An arginine on a helix of the target sits among the loops of the antibody's heavy chain, with more basic residues on either side and a tryptophan-bearing patch nearby. The target is a DUF2442 domain-containing protein from Martelella sp. AD-3, and the binder is an antibody Fv. All structures and binding effects here are computed, not measured.

Target sequence: MVSVGRRVPRLAAVEPREGRKLFVRFDDGREKTVDLAPALESRRLYKPLREDDALFRSFRINEYRNAIEWNDALDFSAMWLEALPPSEFTNDDFHSTMERQDRSEP

Starting design: VH: QVQLQQSGAELMKPGASVKISCKATGYTFTSYEMAWVKQRPGHGLEWIGEIDIEDGETNYNEKFKGKATFTADTSSNTAYMQLSSLTSEDSAVYYCARIDDHTGGLEYWGQGTTLTVSS VL: DIQMTQTTSSLSASLGDRVTISCRASQDVVFALNWYQQKPDGTVKLLIYYNYKLASGVPSRFSGSGSGTDYSLTISNLEQEDIATYFCQQSLIFPFTFGGGTKLEIK

Computed backbone of the complex, before any changes:
């Protein structure tokens, strides 16, 4: 298990954006868009995800909603998604405003 | 076993370029990435960047773009780092290190190459 | 970039002591944290990867702990060969930055 005494976030939705960016919504209502590109550099095993756009976009949320998965070989944890800083957008005022104004966030 | 042997110490003048080598033995050279790390006297370690030996793809820390250039020669199992437009800020010990594919840790390090840039 | 801070730049301890070296990240690094030992001759060795896993050949008196932004390396039963500088490094997002180091001396 990844963390003793640490709450594991759960994913409600994950949607691809341009490049290696993902929109992420957690079960508690938090939302953000994150850029996975710098994290995909962290391990050489992620190289296919860096090089193949169609493969990268083929992720799905796993059964336990604690990671996204590609095929049966690669995953990326919800904890990593939670830790990544929000990315900037060309029209990021719209997305950032909607995120901060969501009264359903805890 | 796994060994990374770096070229010897360099004494250079400002404005020059230098090329540091890192010869790998004891493993399949093309199967791993190679990192380059800078350590100035009395300073910590700085990650310069890495090269994937298989296809030559490089990734540079923004701080070192334009300063460092990585290449590799798979026929001699040797990785290289060139530093250009040298200044006294480039005086440091430089290490190559093999990156573990799964952990990202630097399990095997070269012995270090001391570069002194003096006016 | 993630900043890694080792606020203690040097410390002294006696043989046999238990020593803890701290490392703080500017954001959550989710256990993607390594520890390195650099001997006085410049030789560098990976001690701990992924916060709690011992690298090959590393004595069990070394251990890593922590979570989130706060991590520690513990050396139990200090030995003469443990005279070194210790660096943490995050391996979550590029560039994979290091702490400033903690120099350990034995009295």
């Amino acid at each position: 298990m990844v963390s003793v005494g640490r709450r594991v976030p759960r994913l409600a939705a994950v949607e691809p954006r341009e490049g290696r960016k993902l929109f992420v919504r957690f079960d508690d209502g938090r939302e953000k868009t994150v850029d996975l590109a710098p994290a995909l550099e962290s391990r050489r095993l992620y190289k296919p995800l860096r090089e193949d756009d169609a493969l990268f976009r083929s992720f799905r949320i796993n059964e336990y909603r604690n990671a996204i998965e590609w095929n049966d070989a690669l995953d990326f944890s919800a904890m990593w998604l939670e830790a990544l800083p929000p990315s900037e957008f060309t029209n990021d005022d719209f997305h950032s405003t909607m995120e901060r104004q969501d009264r359903s966030e805890p | 076993q796994v060994q990374l042997q770096q070229s010897g110490a360099e004494l250079m003048k400002p404005g020059a370029s230098v090329k540091i080598s890192c010869k790998a033995t004891g493993y399949t050279f093309t199967s791993y990435e190679m990192a380059w790390v800078k350590q100035r006297p009395g300073h910590g370690l700085e990650w310069i960047g890495e090269i994937d030996i298989e296809d030559g793809e490089t990734n540079y820390n923004e701080k070192f773009k334009g300063k460092a250039t990585f290449t590799a020669d798979t026929s001699s199992n040797t990785a290289y780092m060139q530093l250009s437009s040298l200044t006294s800020e480039d005086s440091a010990v430089y290490y190559c290190a093999r990156i573990d594919d799964h952990t990202g840790g630097l399990e095997y390090w070269g012995q270090g190459t001391t570069l002194t840039v003096s006016s | 970039d993630i900043q890694m801070t080792q606020t203690t730049s040097s410390l002294s301890a006696s043989l046999g002591d238990r020593v803890t070296i701290s490392c703080r990240a500017s954001q959550d690094v989710v256990f993607a944290l390594n520890w390195y030992q650099q001997k006085p001759d410049g030789t560098v060795k990976l001690l701990i990867y992924y916060n709690y896993k011992l690298a090959s050949g590393v004595p069990s008196r070394f251990s890593g702990s922590g979570s989130g932004t706060d991590y520690s390396l513990t050396i139990s039963n200090l030995e003469q060969e443990d005279i070194a500088t210790y660096f943490c490094q995050q391996s979550l997002i590029f560039p994979f930055t290091f702490g400033g180091g903690t120099k350990l001396e034995i009295k």

Numbering is sequential along each chain rather than by an antibody scheme. Binder residues are marked heavy or light, and all others belong to the target. At the start, acidic residues of heavy CDR2 meet R44, the helical arginine, and K47, while the light chain covers P38, M79 and W80. Each mutant is made from the working design, the best so far, and compared with it.

With light S91A, predicted binding stays about the same. The CDR3 serine hydrogen-bonds to R43, whereas alanine only grazes S42 and W80. The hydroxyl appears dispensable, and the swap is not kept.

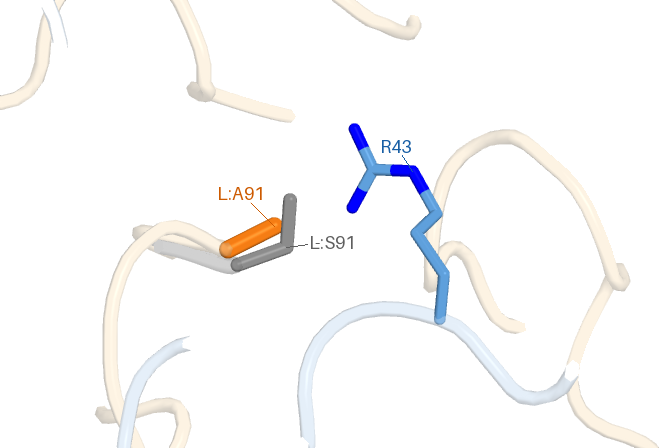
Light S91A beside target R43, with the old side chain gray, the new one orange and target residues blue, as in every close-up. Dashes in these pictures mark polar contacts in a single prediction; some don't hold up in repeat predictions, and the text doesn't count them.

The predicted affinity of heavy G104D roughly equals that of the working design. Glycine in CDR3 hardly reaches S42 and R43, while aspartate lies against R43 and forms a salt bridge with it. Neighboring heavy H102 loses its hold on R43 and L45, which may cancel the gain. Glycine stays.

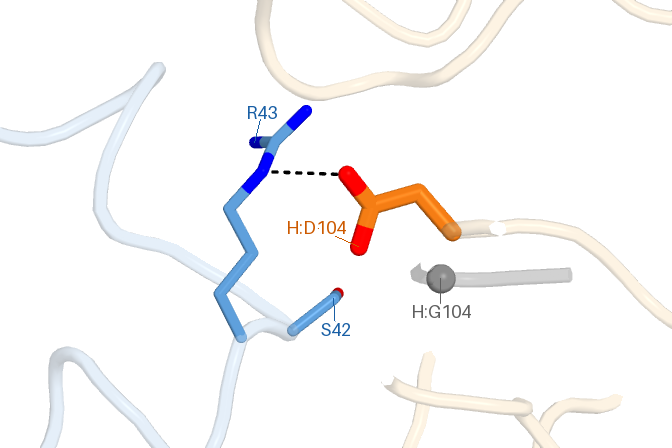
Heavy G104D with target S42 and R43.

Light Y52D raises predicted affinity and becomes the working design. Neither tyrosine nor aspartate at this CDR2 position makes steady contact with the target. Elsewhere heavy N59 settles against E41 and heavy H102 leaves L45, but the same shifts accompany light S91A without benefit. The contacts do not explain this gain.

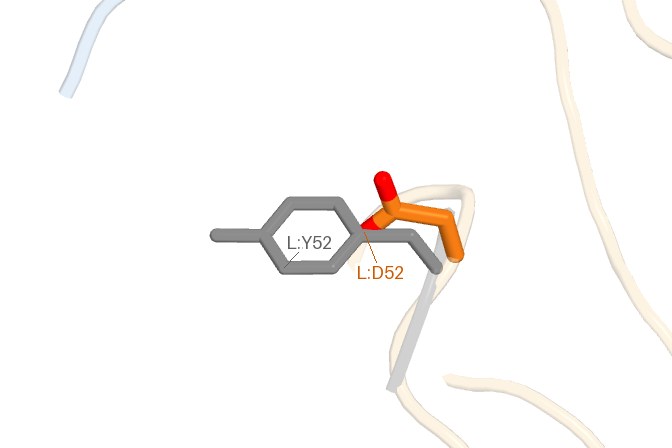
Light Y52D, with no target residue near enough to draw.

The outcome of heavy D52L is a large loss in predicted binding, and it is dropped. This CDR2 aspartate bridges both R44 and K47. Leucine rests against the same residues but cannot pair with their charges, and heavy E33 also slips off R44. A carboxylate between these basic side chains seems to matter far more than nonpolar packing.

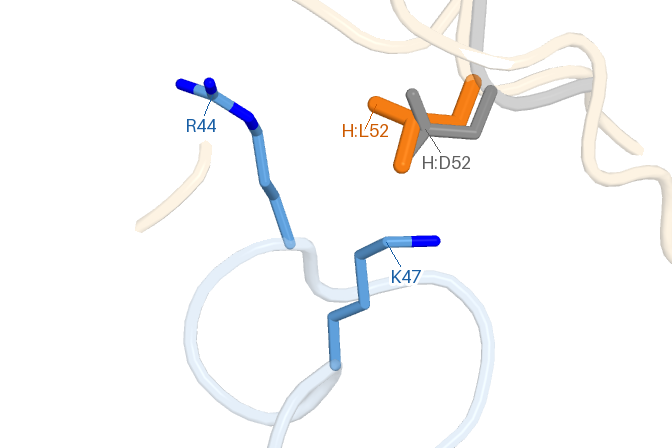
Heavy D52L with target R44 and K47.

When light F31D + F94L is applied, binding should strengthen, and both swaps carry forward. In CDR1, light F31 lies against S3 and M79, while the aspartate has no steady contact in this model. In CDR3, light L94 preserves the backbone hydrogen bond to P38 and shifts its packing from P38 and E41 to E41 and S42. The heavy chain also engages R44 more closely, and heavy E57 replaces heavy E33 as the partner of R50. Neither swap can be credited alone.

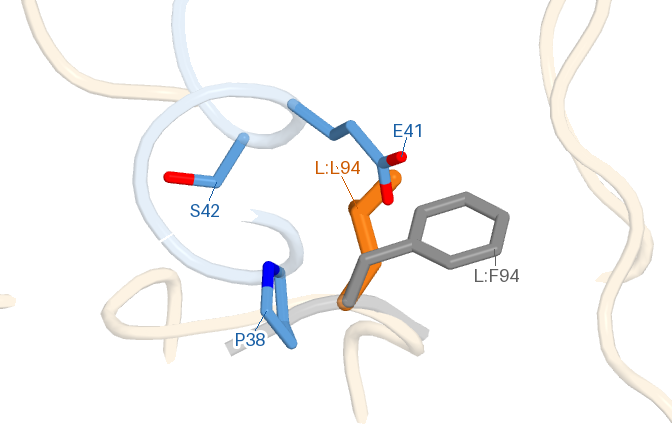
Light F94L with target P38, E41 and S42.

The modelled affinity of heavy D55K trails that of the working design. The CDR2 aspartate pairs with K47 but sits near the like charge of E51. Lysine reverses this, bridging to E51 and lying against K47, while heavy E57 loses its bridges to K47 and R50. Although other salt bridges form, a positive charge probably suits this basic stretch poorly. Aspartate stays.

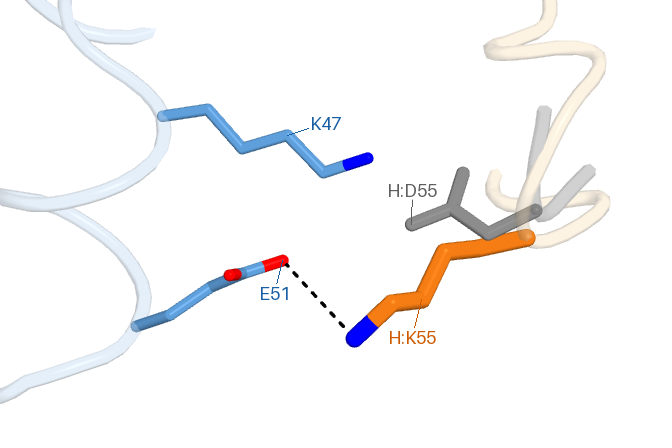
Heavy D55K with target K47 and E51.

Light L92F increases predicted affinity and joins the working design. The CDR3 leucine packs against W80 alone, whereas phenylalanine spreads across W80, A83 and L84, retaining the backbone hydrogen bond to S42 though not the one to W80. Light V30 also closes on W80, and the backbone of heavy T103 bonds to R43. The broader ring plausibly covers this hydrophobic patch more fully.

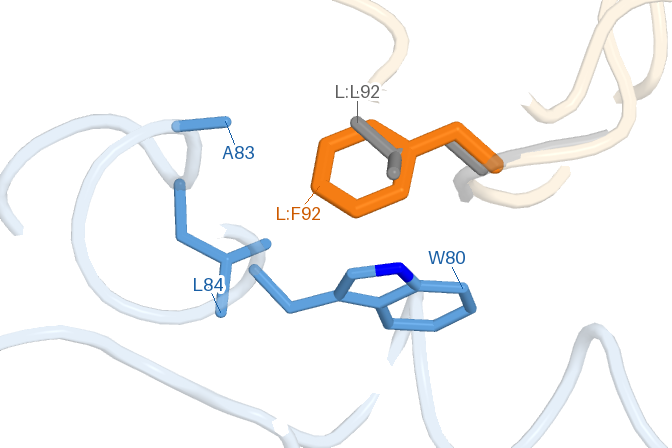
Light L92F with target W80, A83 and L84.

For light S91W, the computed outcome is weaker binding. Tryptophan presses against R43, and its backbone bonds to S42 in place of R43. Heavy T103 loses its own bond to R43, and heavy D101 its salt bridge to R44. Since alanine is tolerated here, bulk is the likely problem, disturbing the adjacent heavy CDR3. Serine stays.

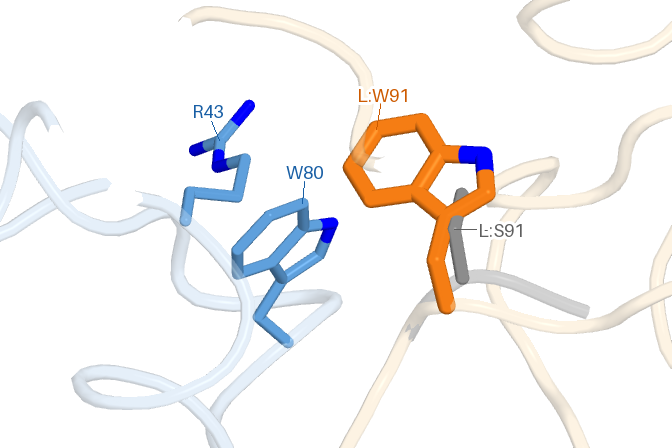
Light S91W with target R43 and W80.

With heavy Y32W + light D52M, binding should remain much as it is. Either aromatic at heavy 32, in CDR1, only brushes R44, and the methionine just reaches M1. The bridge from heavy D101 to R44 goes at no evident net cost. The pair is not kept, but it hints that light 52 need not be acidic.

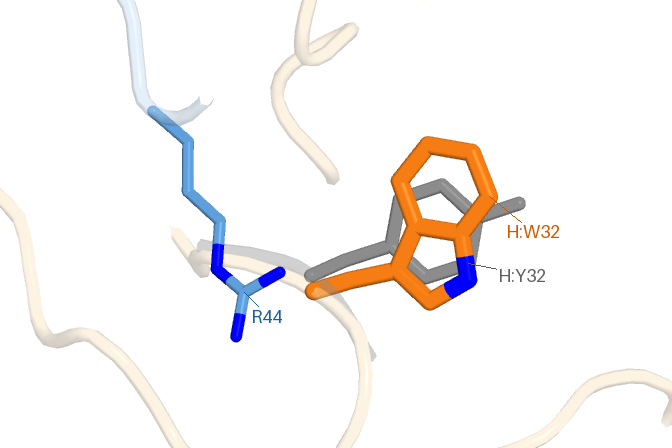
Heavy Y32W with target R44.

The affinity expected from heavy N59R is about level with the working design. The CDR2 asparagine by now scarcely meets E41. Arginine lies against that glutamate without forming a salt bridge and comes near the positive R50, so attraction and repulsion may balance. Asparagine stays.

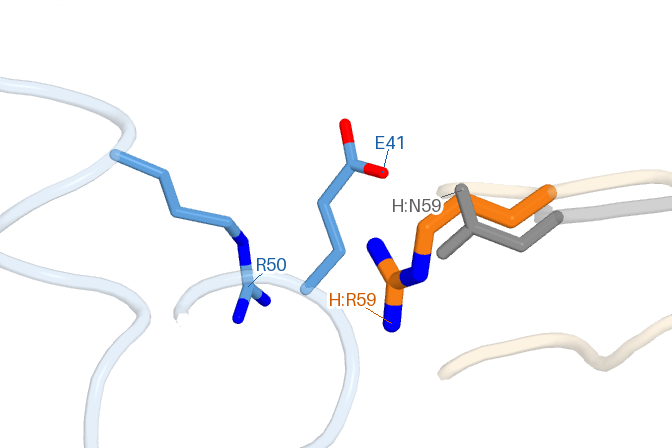
Heavy N59R with target E41 and R50.

Light D52E leaves predicted affinity essentially unchanged and is not adopted. The longer acid finds no steady partner either. With aspartate, glutamate and methionine all faring alike, the earlier gain may owe more to removing tyrosine than to what replaces it.

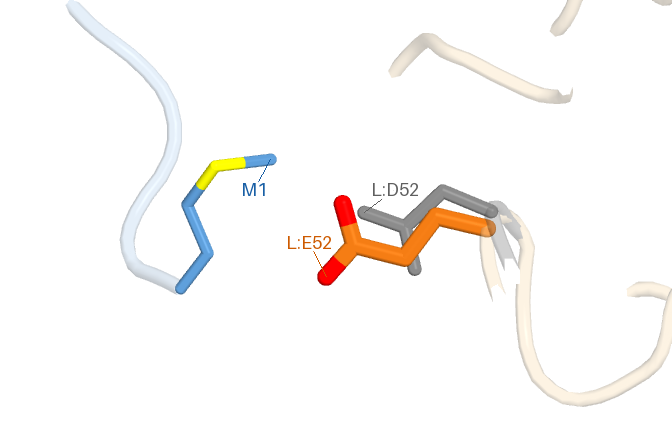
Light D52E with target M1.

Heavy N59L + T103I brings a large predicted loss and is discarded. Leucine packs against E41, while isoleucine in CDR3 loses the backbone hydrogen bond that threonine makes to R43. Heavy D101 trades its R44 salt bridge for contacts with R43 and the backbone of R44 and L45, and heavy E57 lets go of R50. A rearranged CDR3 is a plausible cause, but tolerance of arginine at heavy 59 does not clear leucine, so the blame cannot be divided.

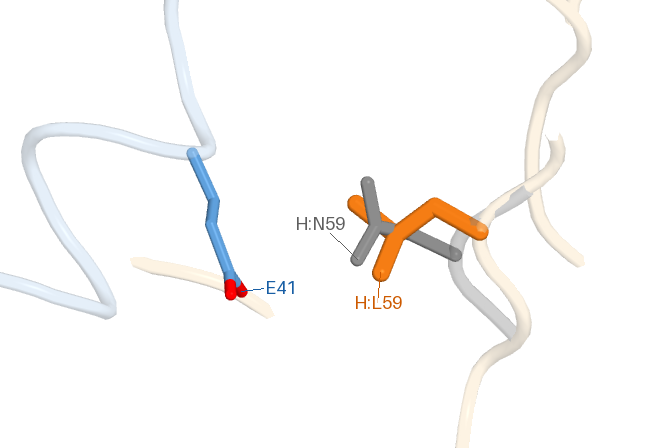
Heavy N59L with target E41.

When heavy E33D + G104D is applied, binding should weaken. In CDR1, the shorter acid turns packing against R44 into a salt bridge, and heavy D104 again pairs with R43. Against that, heavy D52 no longer packs on R44, heavy E57 releases R50, and heavy H102 loses its bond to R43. Heavy G104D alone is neutral in an earlier background, which casts suspicion on heavy E33D or the combination without settling it. Neither is kept.

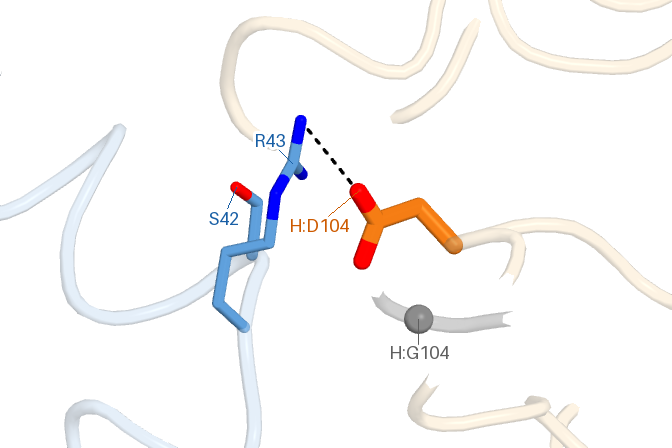
Heavy G104D with target S42 and R43.

The predicted affinity of heavy E54V is close to that of the working design. Valine gives up the CDR2 glutamate's salt bridge and only skims R44, while the backbone of heavy T30 picks up a hydrogen bond to that arginine. With other acids still around R44, this one appears expendable, though it stays for lack of any gain.

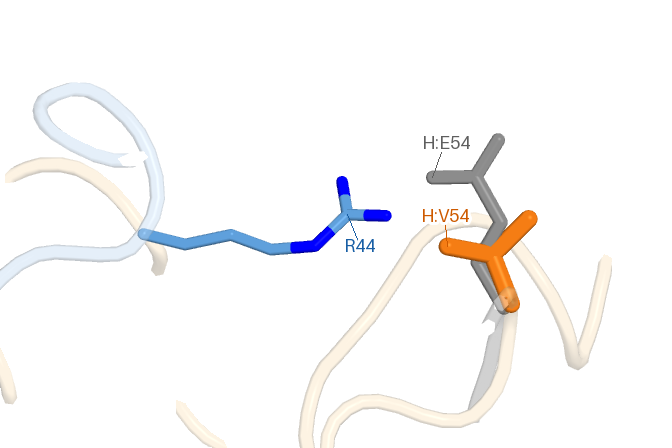
Heavy E54V with target R44.

Heavy I53P likewise matches the working design in predicted affinity. Neither residue has steady target contact, and the bond from heavy T30 to R44 appears again. CDR2 seems to accept proline's constraint without profiting from it, so isoleucine stays.

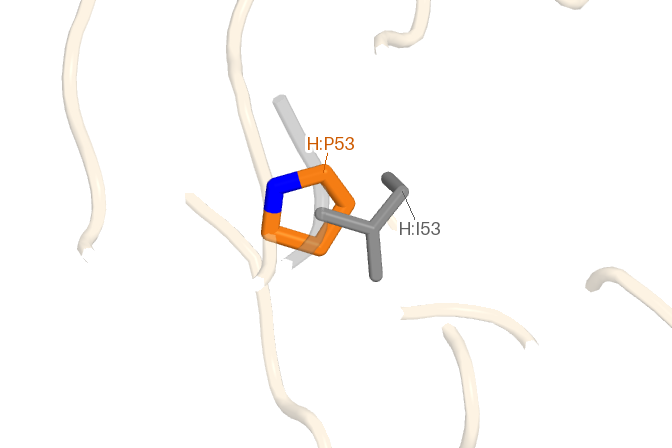
Heavy I53P, with no target residue near enough to draw.

The computed outcome of light D31F + F92Y is a loss, and the pair is set aside. Light D31, which hydrogen-bonds to S3 in the working design, reverts to a ring lying against R6 and M79. Tyrosine keeps the phenylalanine's packing and adds hydrogen bonds to the backbone of W80 and L84. These added contacts do not explain the decline. The reversion may undo an earlier benefit, or the hydroxyl may be costly to bury, but the two are not separated.

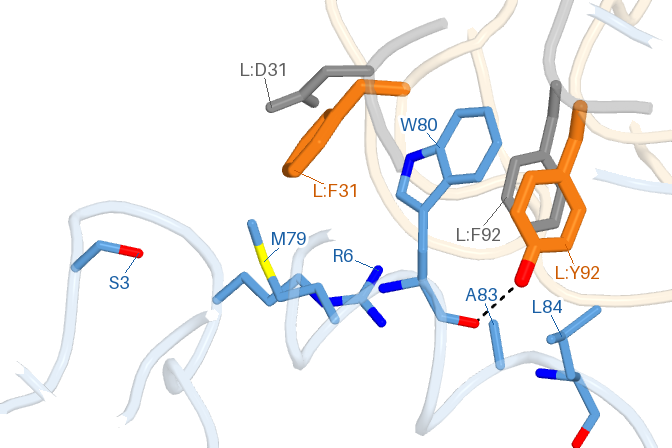
Light D31F + F92Y with target S3, R6, M79, W80, A83 and L84.

The best design overall is the start plus light F31D + Y52D + L92F + F94L, with the heavy chain unchanged. It is predicted to bind far better than the start, and its interface is modelled with confidence.

Final design: VH: QVQLQQSGAELMKPGASVKISCKATGYTFTSYEMAWVKQRPGHGLEWIGEIDIEDGETNYNEKFKGKATFTADTSSNTAYMQLSSLTSEDSAVYYCARIDDHTGGLEYWGQGTTLTVSS VL: DIQMTQTTSSLSASLGDRVTISCRASQDVVDALNWYQQKPDGTVKLLIYYNDKLASGVPSRFSGSGSGTDYSLTISNLEQEDIATYFCQQSFILPFTFGGGTKLEIK

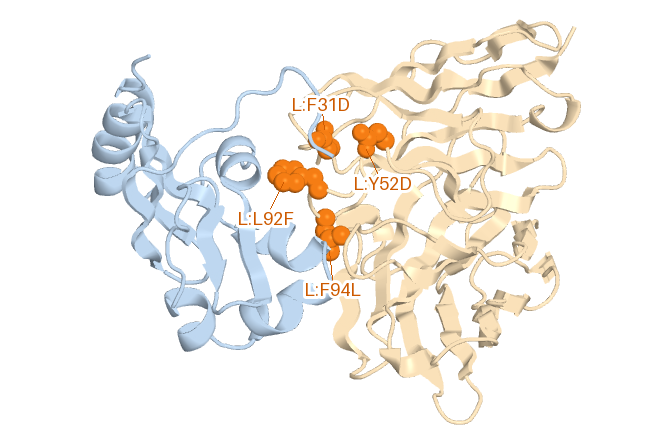
The final complex, with the target pale blue, the binder pale orange and side chains that differ from the start as orange spheres.

The predictions favor a binder that meets the target's basic stretch with well-placed acids and its hydrophobic patch with an aromatic ring. The clearest needs are aspartate at heavy 52, between R44 and K47, and phenylalanine at light 92, over W80, A83 and L84. Acids at heavy 55 and 57 support the grip on K47 and R50, while heavy E54 is optional. Light 91 should stay small, and heavy E33 and the heavy CDR3 residues holding R43 and R44 are safest left alone. Light D31 and L94 are favored as a pair, with the backbone of light 94 bonded to P38, and light 52 does better with aspartate or glutamate than with tyrosine, for reasons the contacts leave open.

The models argue against leucine at heavy 52, lysine at heavy 55, tryptophan at light 91, and the paired swaps heavy N59L + T103I, heavy E33D + G104D and light D31F + F92Y. They also give little reason to add salt bridges around R43 and R44 for their own sake, since new ones there tend to come at the expense of existing contacts.